Engineer: The target is guanyl-specific ribonuclease Sa: DVSGTVCLSALPPEATDTLNLIASDGPFPYSQDGVVFQNRESVLPTQSYGYYHEYTVITPGARTRGTRRIITGEATQEDYYTGDHYATFSLIDQTC
The starting antibody Fv, with heavy (HC) and light (LC) chains each numbered sequentially, is: VH: EVQLVQSGAEVKKPGSSVKVSCKASGGSFSNSAISWVRQAPGQGLEWMGVIIPLFGTTNYAQKFQGRVTITADESTSTAYMELSSLRSEDTAVYYCARSYYSPFTLAYWGQGTLVTVSS VL: NFMLTQPHSVSESPGKTVTISCTRSSGEIIFYDVQWYQQRPGSAPTTVIYEGDFRASGVPDRFSGSIDSSSNSASLTISGLKTEDEADYYCQSSEGKEIILVFGGGTKLTVL

Predicted structure:
Amino acid sequence: DVSGTVCLSALPPEATDTLNLIASDGPFPYSQDGVVFQNRESVLPTQSYGYYHEYTVITPGARTRGTRRIITGEATQEDYYTGDHYATFSLIDQTC
Amino acid sequence: EVQLVQSGAEVKKPGSSVKVSCKASGGSFSNSAISWVRQAPGQGLEWMGVIIPLFGTTNYAQKFQGRVTITADESTSTAYMELSSLRSEDTAVYYCARSYYSPFTLAYWGQGTLVTVSS
Amino acid sequence: NFMLTQPHSVSESPGKTVTISCTRSSGEIIFYDVQWYQQRPGSAPTTVIYEGDFRASGVPDRFSGSIDSSSNSASLTISGLKTEDEADYYCQSSEGKEIILVFGGGTKLTVL
Repeated sequence: DVSGTVCLSALPPEATDTLNLIASDGPFPYSQDGVVFQNRESVLPTQSYGYYHEYTVITPGARTRGTRRIITGEATQEDYYTGDHYATFSLIDQTC
Repeated sequence: EVQLVQSGAEVKKPGSSVKVSCKASGGSFSNSAISWVRQAPGQGLEWMGVIIPLFGTTNYAQKFQGRVTITADESTSTAYMELSSLRSEDTAVYYCARSYYSPFTLAYWGQGTLVTVSS
Repeated sequence: NFMLTQPHSVSESPGKTVTISCTRSSGEIIFYDVQWYQQRPGSAPTTVIYEGDFRASGVPDRFSGSIDSSSNSASLTISGLKTEDEADYYCQSSEGKEIILVFGGGTKLTVL
């Protein structure tokens, strides 16, 4: 389930960097960036395969991709943030 | 719960074909990637290819290109792998595996199907 | 194309710690997810670690994964070894955005 809405300004600044890369269609740092997110646990609303795509939000100093992601949906301004590796999501409000 | 149940063992002659089935239950069949992986006796795991059932899209390892065909039937939630022009070195256990979160992770595995190719 | 190289075998005593390496031949490993699979004799593989350091559901926390960019390798570390950990272990990674998967050669872990 989506845990509500979060202002983009309240997220790590790397979330903005990821949104900018999504808007420019890369180049992305990780080979997994832009792949289909399958939503197997249905934490996000159920949609067909290919509706959701995932992108890494860099955690400075981490030796792996870490836990931070942005998931895009097909609707206008449908971007979700997770800081806990897909366990919870918040809808990103880019206007604040 | 996600389960993958494969068809039973097969004994085949060289030059023939085999078709192994993999019936999925639990979760959406169409919204997952299904890979096939084989393991010859005493050997390691070898990826053969993948299907995305919703689109029928496949991708095959270069070694098997031209000999393998992977298909899916959404109405029965079943994937199939067919390997043609069998040789003795194709004797192996064949596994299907289903992705989770991303198509690069083989999260759920079938029980395996032994295919023996002998004269 | 790339290869993943694992030691053929490792052994260690119960209660001790073992580390199994997986070295990627080309492309920087940090930019590709690495999975680890356990296969006990006579059984299908099961997923242990995915995306470098996340444990699959039900996997004990004595299993851990890590990435070392300087050696271009991933590692599976098993602490507090138990006899039930005796199995073959495979790493797996991918190439680009296409679904093309590559397994390492496998490592037989013996617990003596």

Analyst: All structures and effects on binding here are computed estimates, and none has been tested by experiment.

Engineer: What happens with valine in place of HC Tyr101 and threonine in place of LC Asp53?

Analyst: The mutant underperforms the start by a wide margin in silico. HC Tyr101 lies against target Phe37 and Tyr86 and hydrogen-bonds to Glu41, while LC Asp53 bonds to target Thr64. Valine probably lacks the reach, but the mutant has no reliable pose, and neither mutation can be blamed alone.

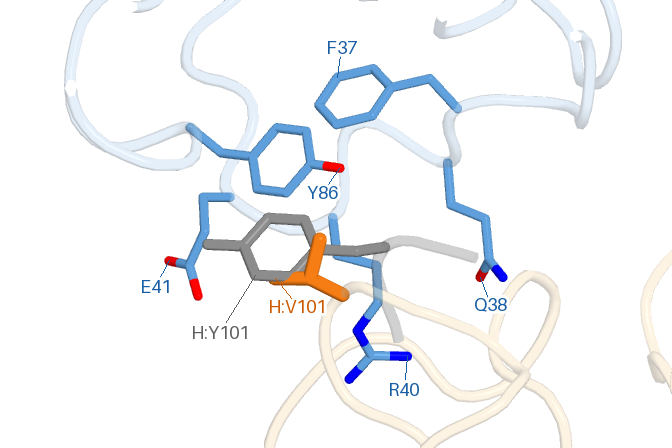
Valine (orange) in place of HC Tyr101 (gray), with target Phe37, Glu41 and Tyr86 in blue. Dashes in these pictures mark polar contacts in a single prediction; the text counts only contacts that most of the models share.

Engineer: And glycine in place of HC Leu54, in CDR-H2?

Analyst: It outperforms the start in silico and becomes the best design so far. Leucine rests against target Tyr49, whereas glycine makes no lasting contact. Elsewhere, HC Ser32 gains a hydrogen bond to target Arg40, and LC Ile67 leaves target Thor64. Glycine's flexibility may let the loops settle better.

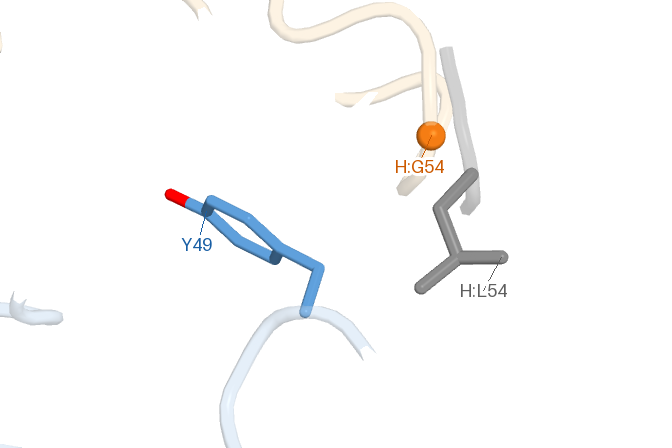
Glycine in place of HC Leu54, with target Tyr49.

Engineer: What about leucine in place of LC Glu51, in CDR-L2?

Analyst: That heavily underperforms the best design so far in silico. The glutamate forms salt bridges with target Arg65 and Arg69 and a hydrogen bond with His85. The mutant cannot be placed with confidence, plausibly because leucine leaves this positive patch without its partner.

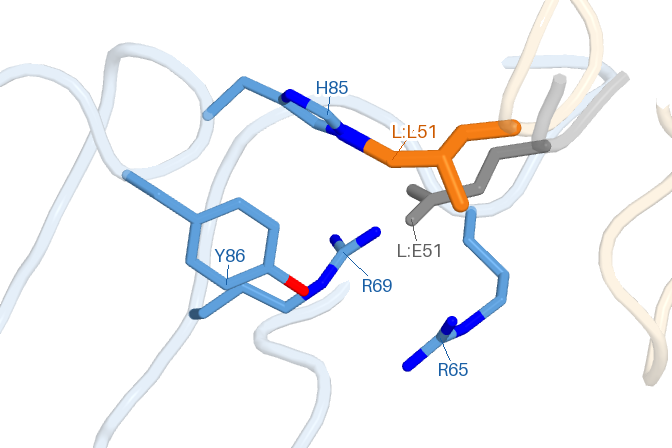
Leucine in place of LC Glu51, with target Arg65, Arg69 and His85.

Engineer: Suppose CDR-H3 has tyrosine in place of HC Arg98 and asparagine in place of HC Tyr100.

Analyst: The result is about level in silico, so neither is kept. Tyrosine meets target Arg40 without arginine's like charge. Asparagine hydrogen-bonds to that same residue but gives up the old ring's contacts with target Glu41, which also loses its bond to HC Tyr101. Gains and losses may cancel.

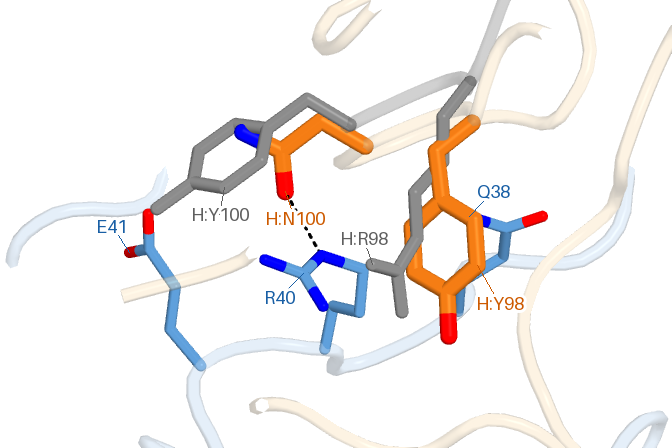
Tyrosine in place of HC Arg98 and asparagine in place of HC Tyr100, with target Gln38, Arg40 and Glu41.

Engineer: How do asparagine in place of HC Ser102 and serine in place of LC Tyr32 fare?

Analyst: They roughly match the best design so far in silico and are not carried forward. HC Ser102 only grazes target Gln38, while asparagine hydrogen-bonds to target Glu54. The LC mutation trades packing against target Ser31 for a hydrogen bond. Bonds lost elsewhere, to target Gln38 and Glu41, may offset these.

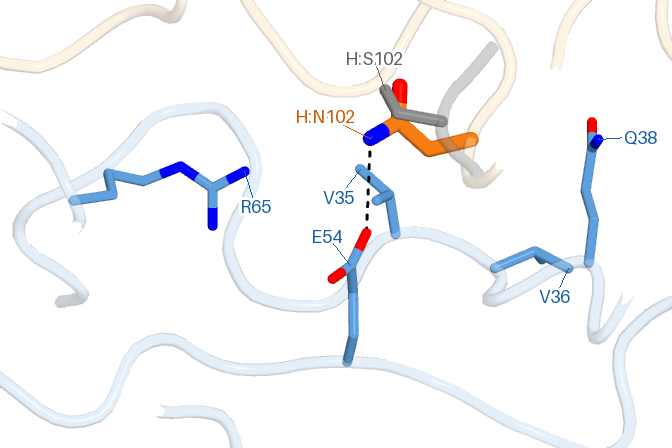
Asparagine in place of HC Ser102, with target Gln38 and Glu54.

Engineer: What does serine in place of LC Asp33 do?

Analyst: In silico, it underperforms severely. This CDR-L1 aspartate hydrogen-bonds to target Gln32 and forms a salt bridge with target Arg65. No dependable pose emerges with the shorter, neutral serine, which suggests that the charge or reach matters.

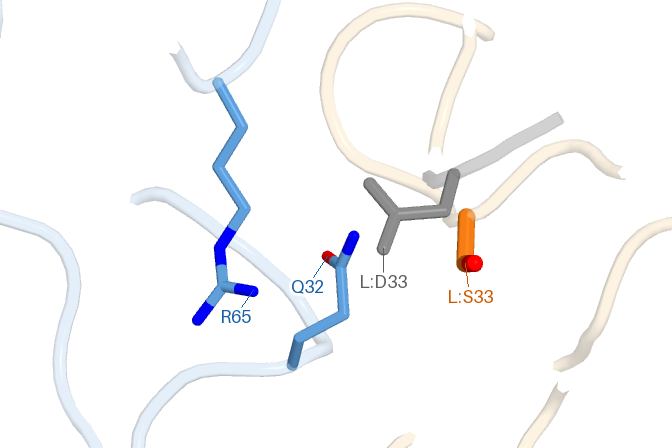
Serine in place of LC Asp33, with target Gln32 and Arg65.

Engineer: And leucine in place of both HC Ile52 and HC Phe104?

Analyst: This mutant far outperforms the best design so far in silico, and both mutations stay. In CDR-H2, contact with target Tyr49 becomes faint. In CDR-H3, leucine keeps the phenylalanine's contact with target Gln32 but not Val35. Although some hydrogen bonds disappear, HC Asn31 gains one to target Gln38, HC Tyr101 pairs backbones with that residue, and HC Phe55 reaches target Val36. The loops may seat better, but the credit cannot be divided.

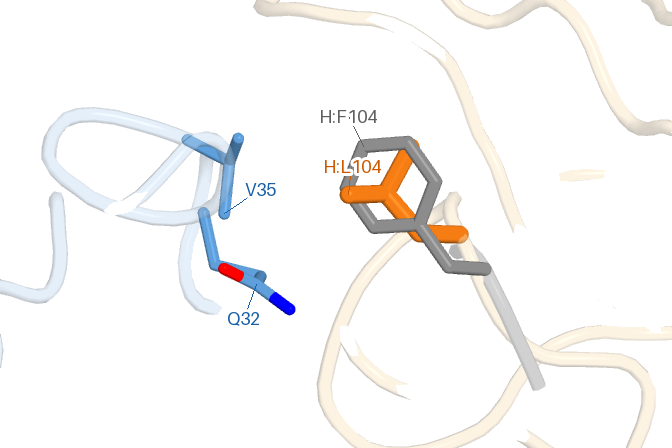
Leucine in place of HC Phe104, with target Gln32 and Val35.

Engineer: What comes of serine in place of LC Gly96, in CDR-L3?

Analyst: It underperforms in silico. Serine sits against target Ser31, which glycine only brushes, and HC Tyr101 gains contact with target Glu41, but HC Pro103 comes away from target Gln38. Even a small side chain here may shift the fit.

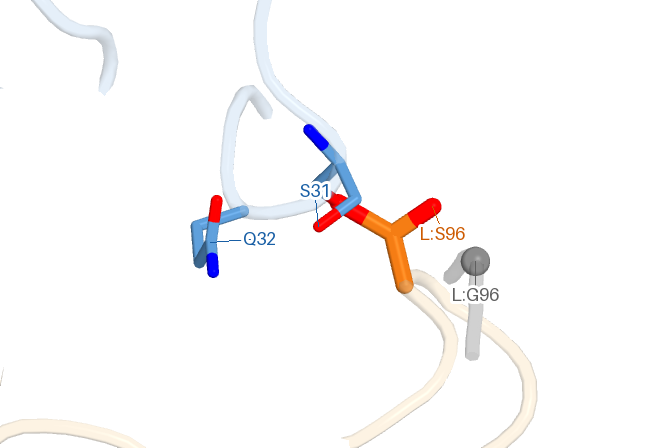
Serine in place of LC Gly96, with target Ser31 and Gln32.

Engineer: How about tyrosine in place of HC Pro103 with lysine in place of LC Phe31?

Analyst: The pair underperforms greatly in silico. Tyrosine keeps proline's contact with target Gln38 and adds Val36 and Tyr49, but HC Phe55 loses target Val36 and Gly50. Lysine preserves the backbone bonds to target Ser31 while losing the phenyl ring's packing against Pro29 and Tyr30. Either mutation could be responsible.

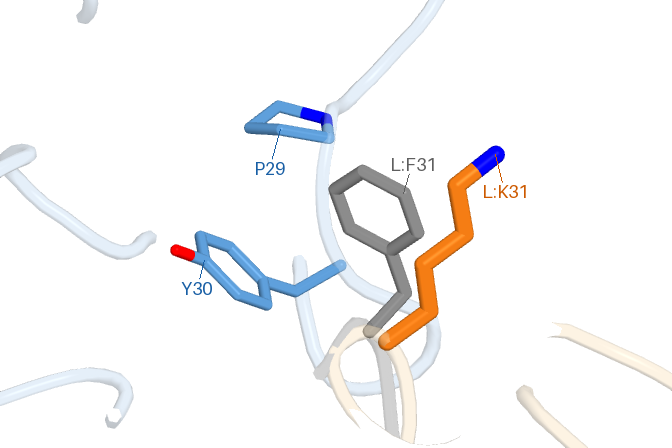
Lysine in place of LC Phe31, with target Pro29 and Tyr30.

Engineer: And phenylalanine in place of HC Ser30 with glutamine in place of LC Phe31?

Analyst: Here too, the mutant underperforms by a large margin in silico. HC position 30 hardly reaches target Tyr49 with either residue. Glutamine, like lysine, keeps the backbone bonds but loses target Pro29 and Tyr30. That shared loss suggests the patch favors an aromatic ring, though neither mutant isolates it.

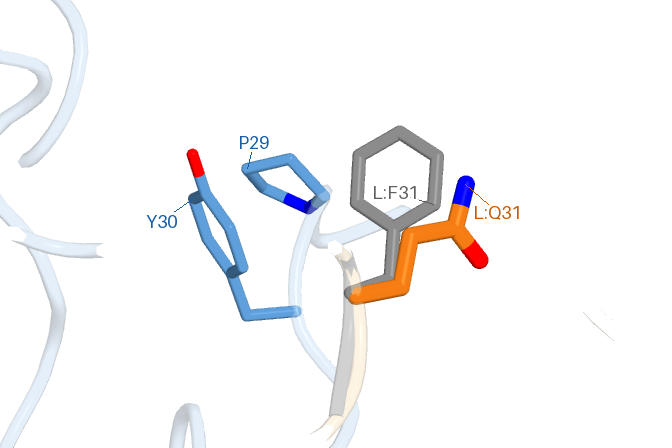
Glutamine in place of LC Phe31, with target Pro29 and Tyr30.

Engineer: What does threonine in place of HC Pro103 do alone?

Analyst: It underperforms the best design so far in silico. Proline nestles against target Gln38, while threonine only skims it, and backbone hydrogen bonds linking HC Asn31 and Tyr100 to that residue vanish. Proline's rigidity may hold CDR-H3 in a useful shape.

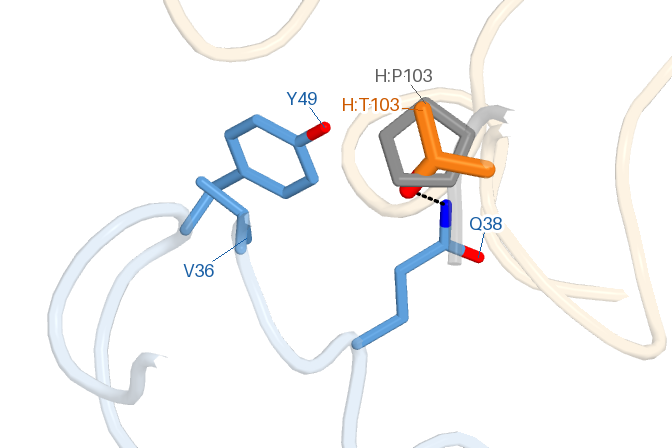
Threonine in place of HC Pro103, with target Val36, Gln38 and Tyr49.

Engineer: What if leucine goes back in place of HC Gly54?

Analyst: The reversal underperforms sharply in silico. Both residues merely graze target Tyr49, but with leucine, HC Asn31 and Pro103 lose contacts with target Gln38, and HC Phe55 leaves target Val36. This supports the idea that glycine helps through loop shape.

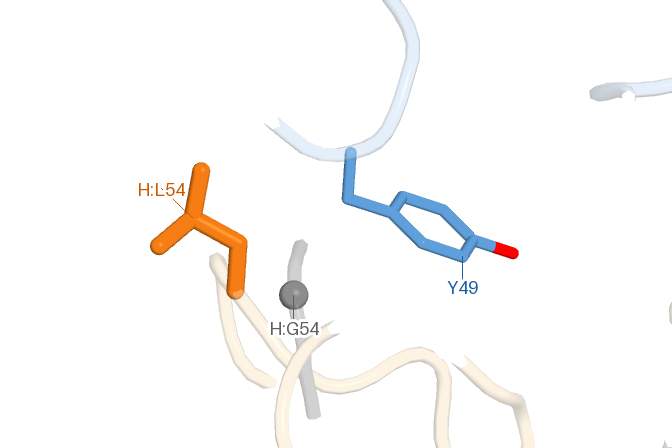
Leucine in place of HC Gly54, with target Tyr49.

Engineer: How does lysine in place of LC Glu98 fare?

Analyst: It outperforms in silico and joins the best design so far. Neither residue at this CDR-L3 position holds a contact with the target, and a backbone hydrogen bond to target Ser31 shifts from LC Phe31 to LC Gly96. The target is acidic overall, so long-range attraction may contribute, but the contacts don't explain the gain.

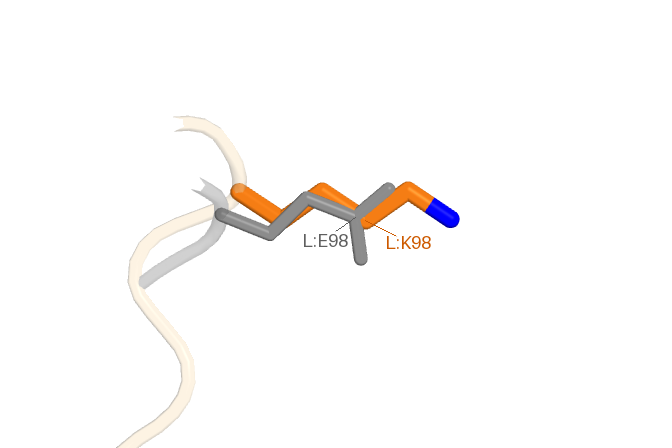
Lysine in place of LC Glu98, with no target residue near enough to draw.

Engineer: And threonine in place of HC Ser28, in CDR-H1?

Analyst: In silico, this outperforms the best design so far and replaces it. Serine's backbone hydrogen bond to target Arg40 goes, and threonine makes no persistent contact. HC Leu52 and Pro53 settle against target Tyr49, while HC Phe55 withdraws from target Val36, Tyr49 and Gly50. Any benefit seems indirect.

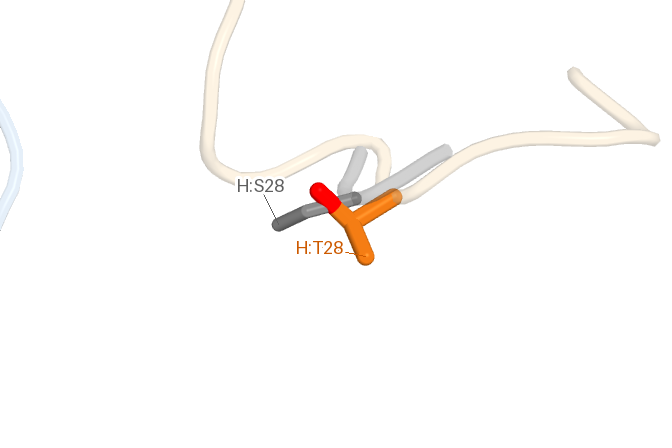
Threonine in place of HC Ser28, with no target residue near enough to draw.

Engineer: What about isoleucine in place of HC Thr57 and glycine in place of HC Ser102?

Analyst: Together they underperform heavily in silico. HC position 57 has no stable contact either way, and glycine loses serine's light touch on target Val35, Val36, Gln38 and Glu54. Despite gains elsewhere, HC Tyr101 loses its bond to target Glu41 and HC Pro103 leaves target Gln38. Glycine may loosen CDR-H3, though its effect isn't isolated.

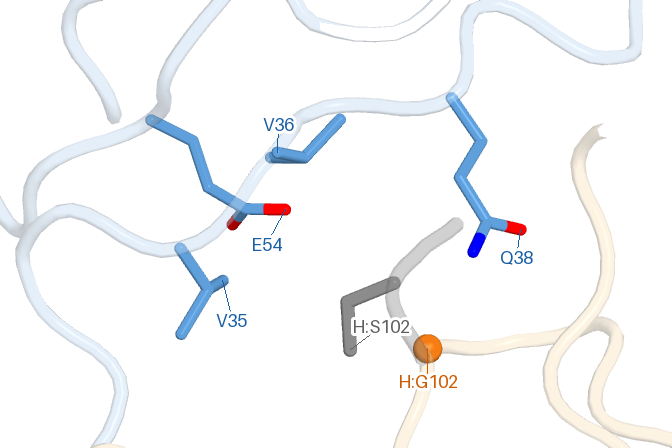
Glycine in place of HC Ser102, with target Val35, Val36, Gln38 and Glu54.

Engineer: Suppose the mutant has isoleucine in place of HC Asn31 and methionine in place of HC Ser99.

Analyst: It underperforms by a long way in silico. HC position 31 is marginal to the interface before and after. Methionine loses serine's hydrogen bond to target Gln38, which also loses its backbone bonds with HC Ala33 and Tyr100. A bulky side chain may disrupt that network, but isoleucine could contribute.

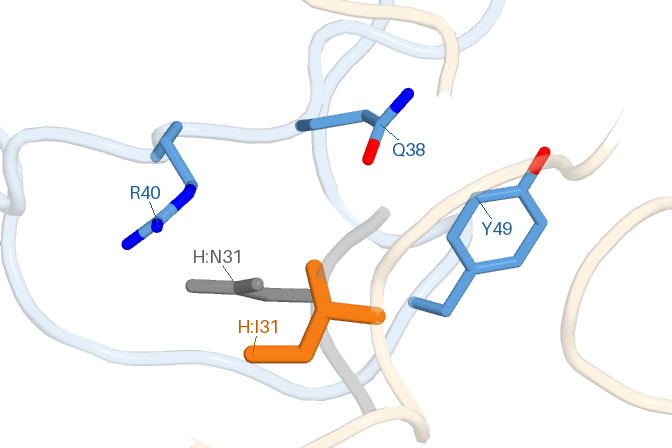
Isoleucine in place of HC Asn31, with target Gln38, Arg40 and Tyr49.

Engineer: And methionine in place of HC Tyr101?

Analyst: That underperforms in silico. Methionine retains packing against target Phe37 and Tyr86 and the backbone pairing with Gln38. It loses target His85, however, and touches Glu41 without hydrogen-bonding to it. A long nonpolar chain apparently does only part of tyrosine's job.

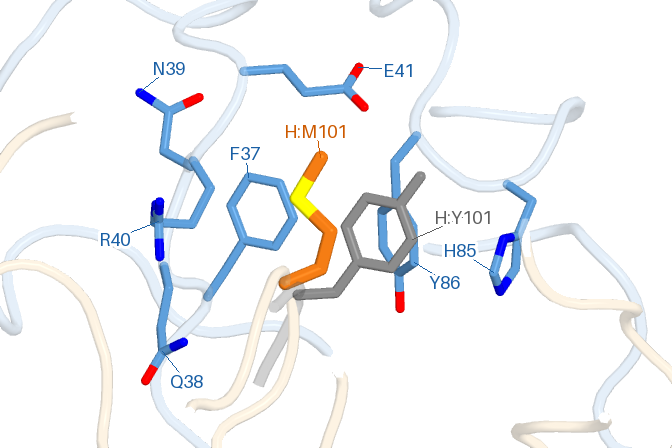
Methionine in place of HC Tyr101, with target Phe37, Glu41, His85 and Tyr86.

Engineer: Which design is best overall?

Analyst: It carries threonine in place of HC Ser28, leucine in place of HC Ile52 and HC Phe104, glycine in place of HC Leu54, and lysine in place of LC Glu98. It far outperforms the start in silico, with a confidently predicted interface.
Its sequence is: VH: EVQLVQSGAEVKKPGSSVKVSCKASGGTFSNSAISWVRQAPGQGLEWMGVILPGFGTTNYAQKFQGRVTITADESTSTAYMELSSLRSEDTAVYYCARSYYSPLTLAYWGQGTLVTVSS VL: NFMLTQPHSVSESPGKTVTISCTRSSGEIIFYDVQWYQQRPGSAPTTVIYEGDFRASGVPDRFSGSIDSSSNSASLTISGLKTEDEADYYCQSSEGKKIILVFGGGTKLTVL

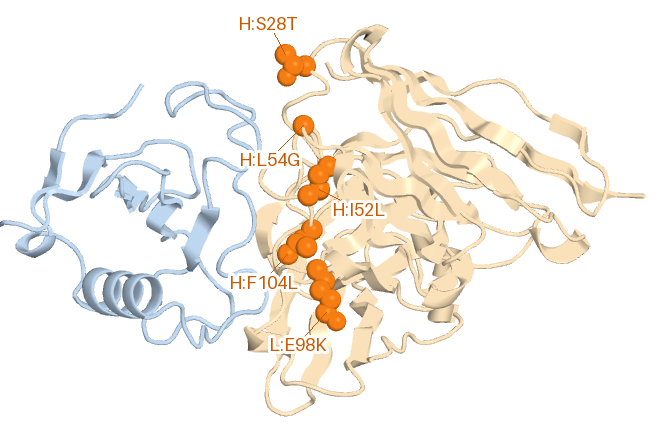
The final complex, with the target pale blue, the binder pale orange and side chains that differ from the start as orange spheres.

Engineer: So what does this target want from a binder?

Analyst: On the LC, the predictions favor acidic side chains at positions 33 and 51, facing the target's Arg65 and Arg69 patch. They also favor glycine at LC 96 and, judging from paired mutations, an aromatic ring at LC 31 against target Pro29 and Tyr30.

On the HC, they favor tyrosine at 101, with its ring against target Phe37, His85 and Tyr86 and a hydrogen bond to Glu41. Around target Gln38, they favor proline at HC 103 and probably small polar residues at HC 99 and 102. Glycine at HC 54, the leucine pair at HC 52 and 104, threonine at HC 28 and lysine at LC 98 all help, apparently in large part indirectly.

For predicted binding, avoid neutralizing those LC acids, stripping the rings from HC 101 or LC 31, restoring leucine at HC 54, or disturbing the hydrogen bonds around target Gln38.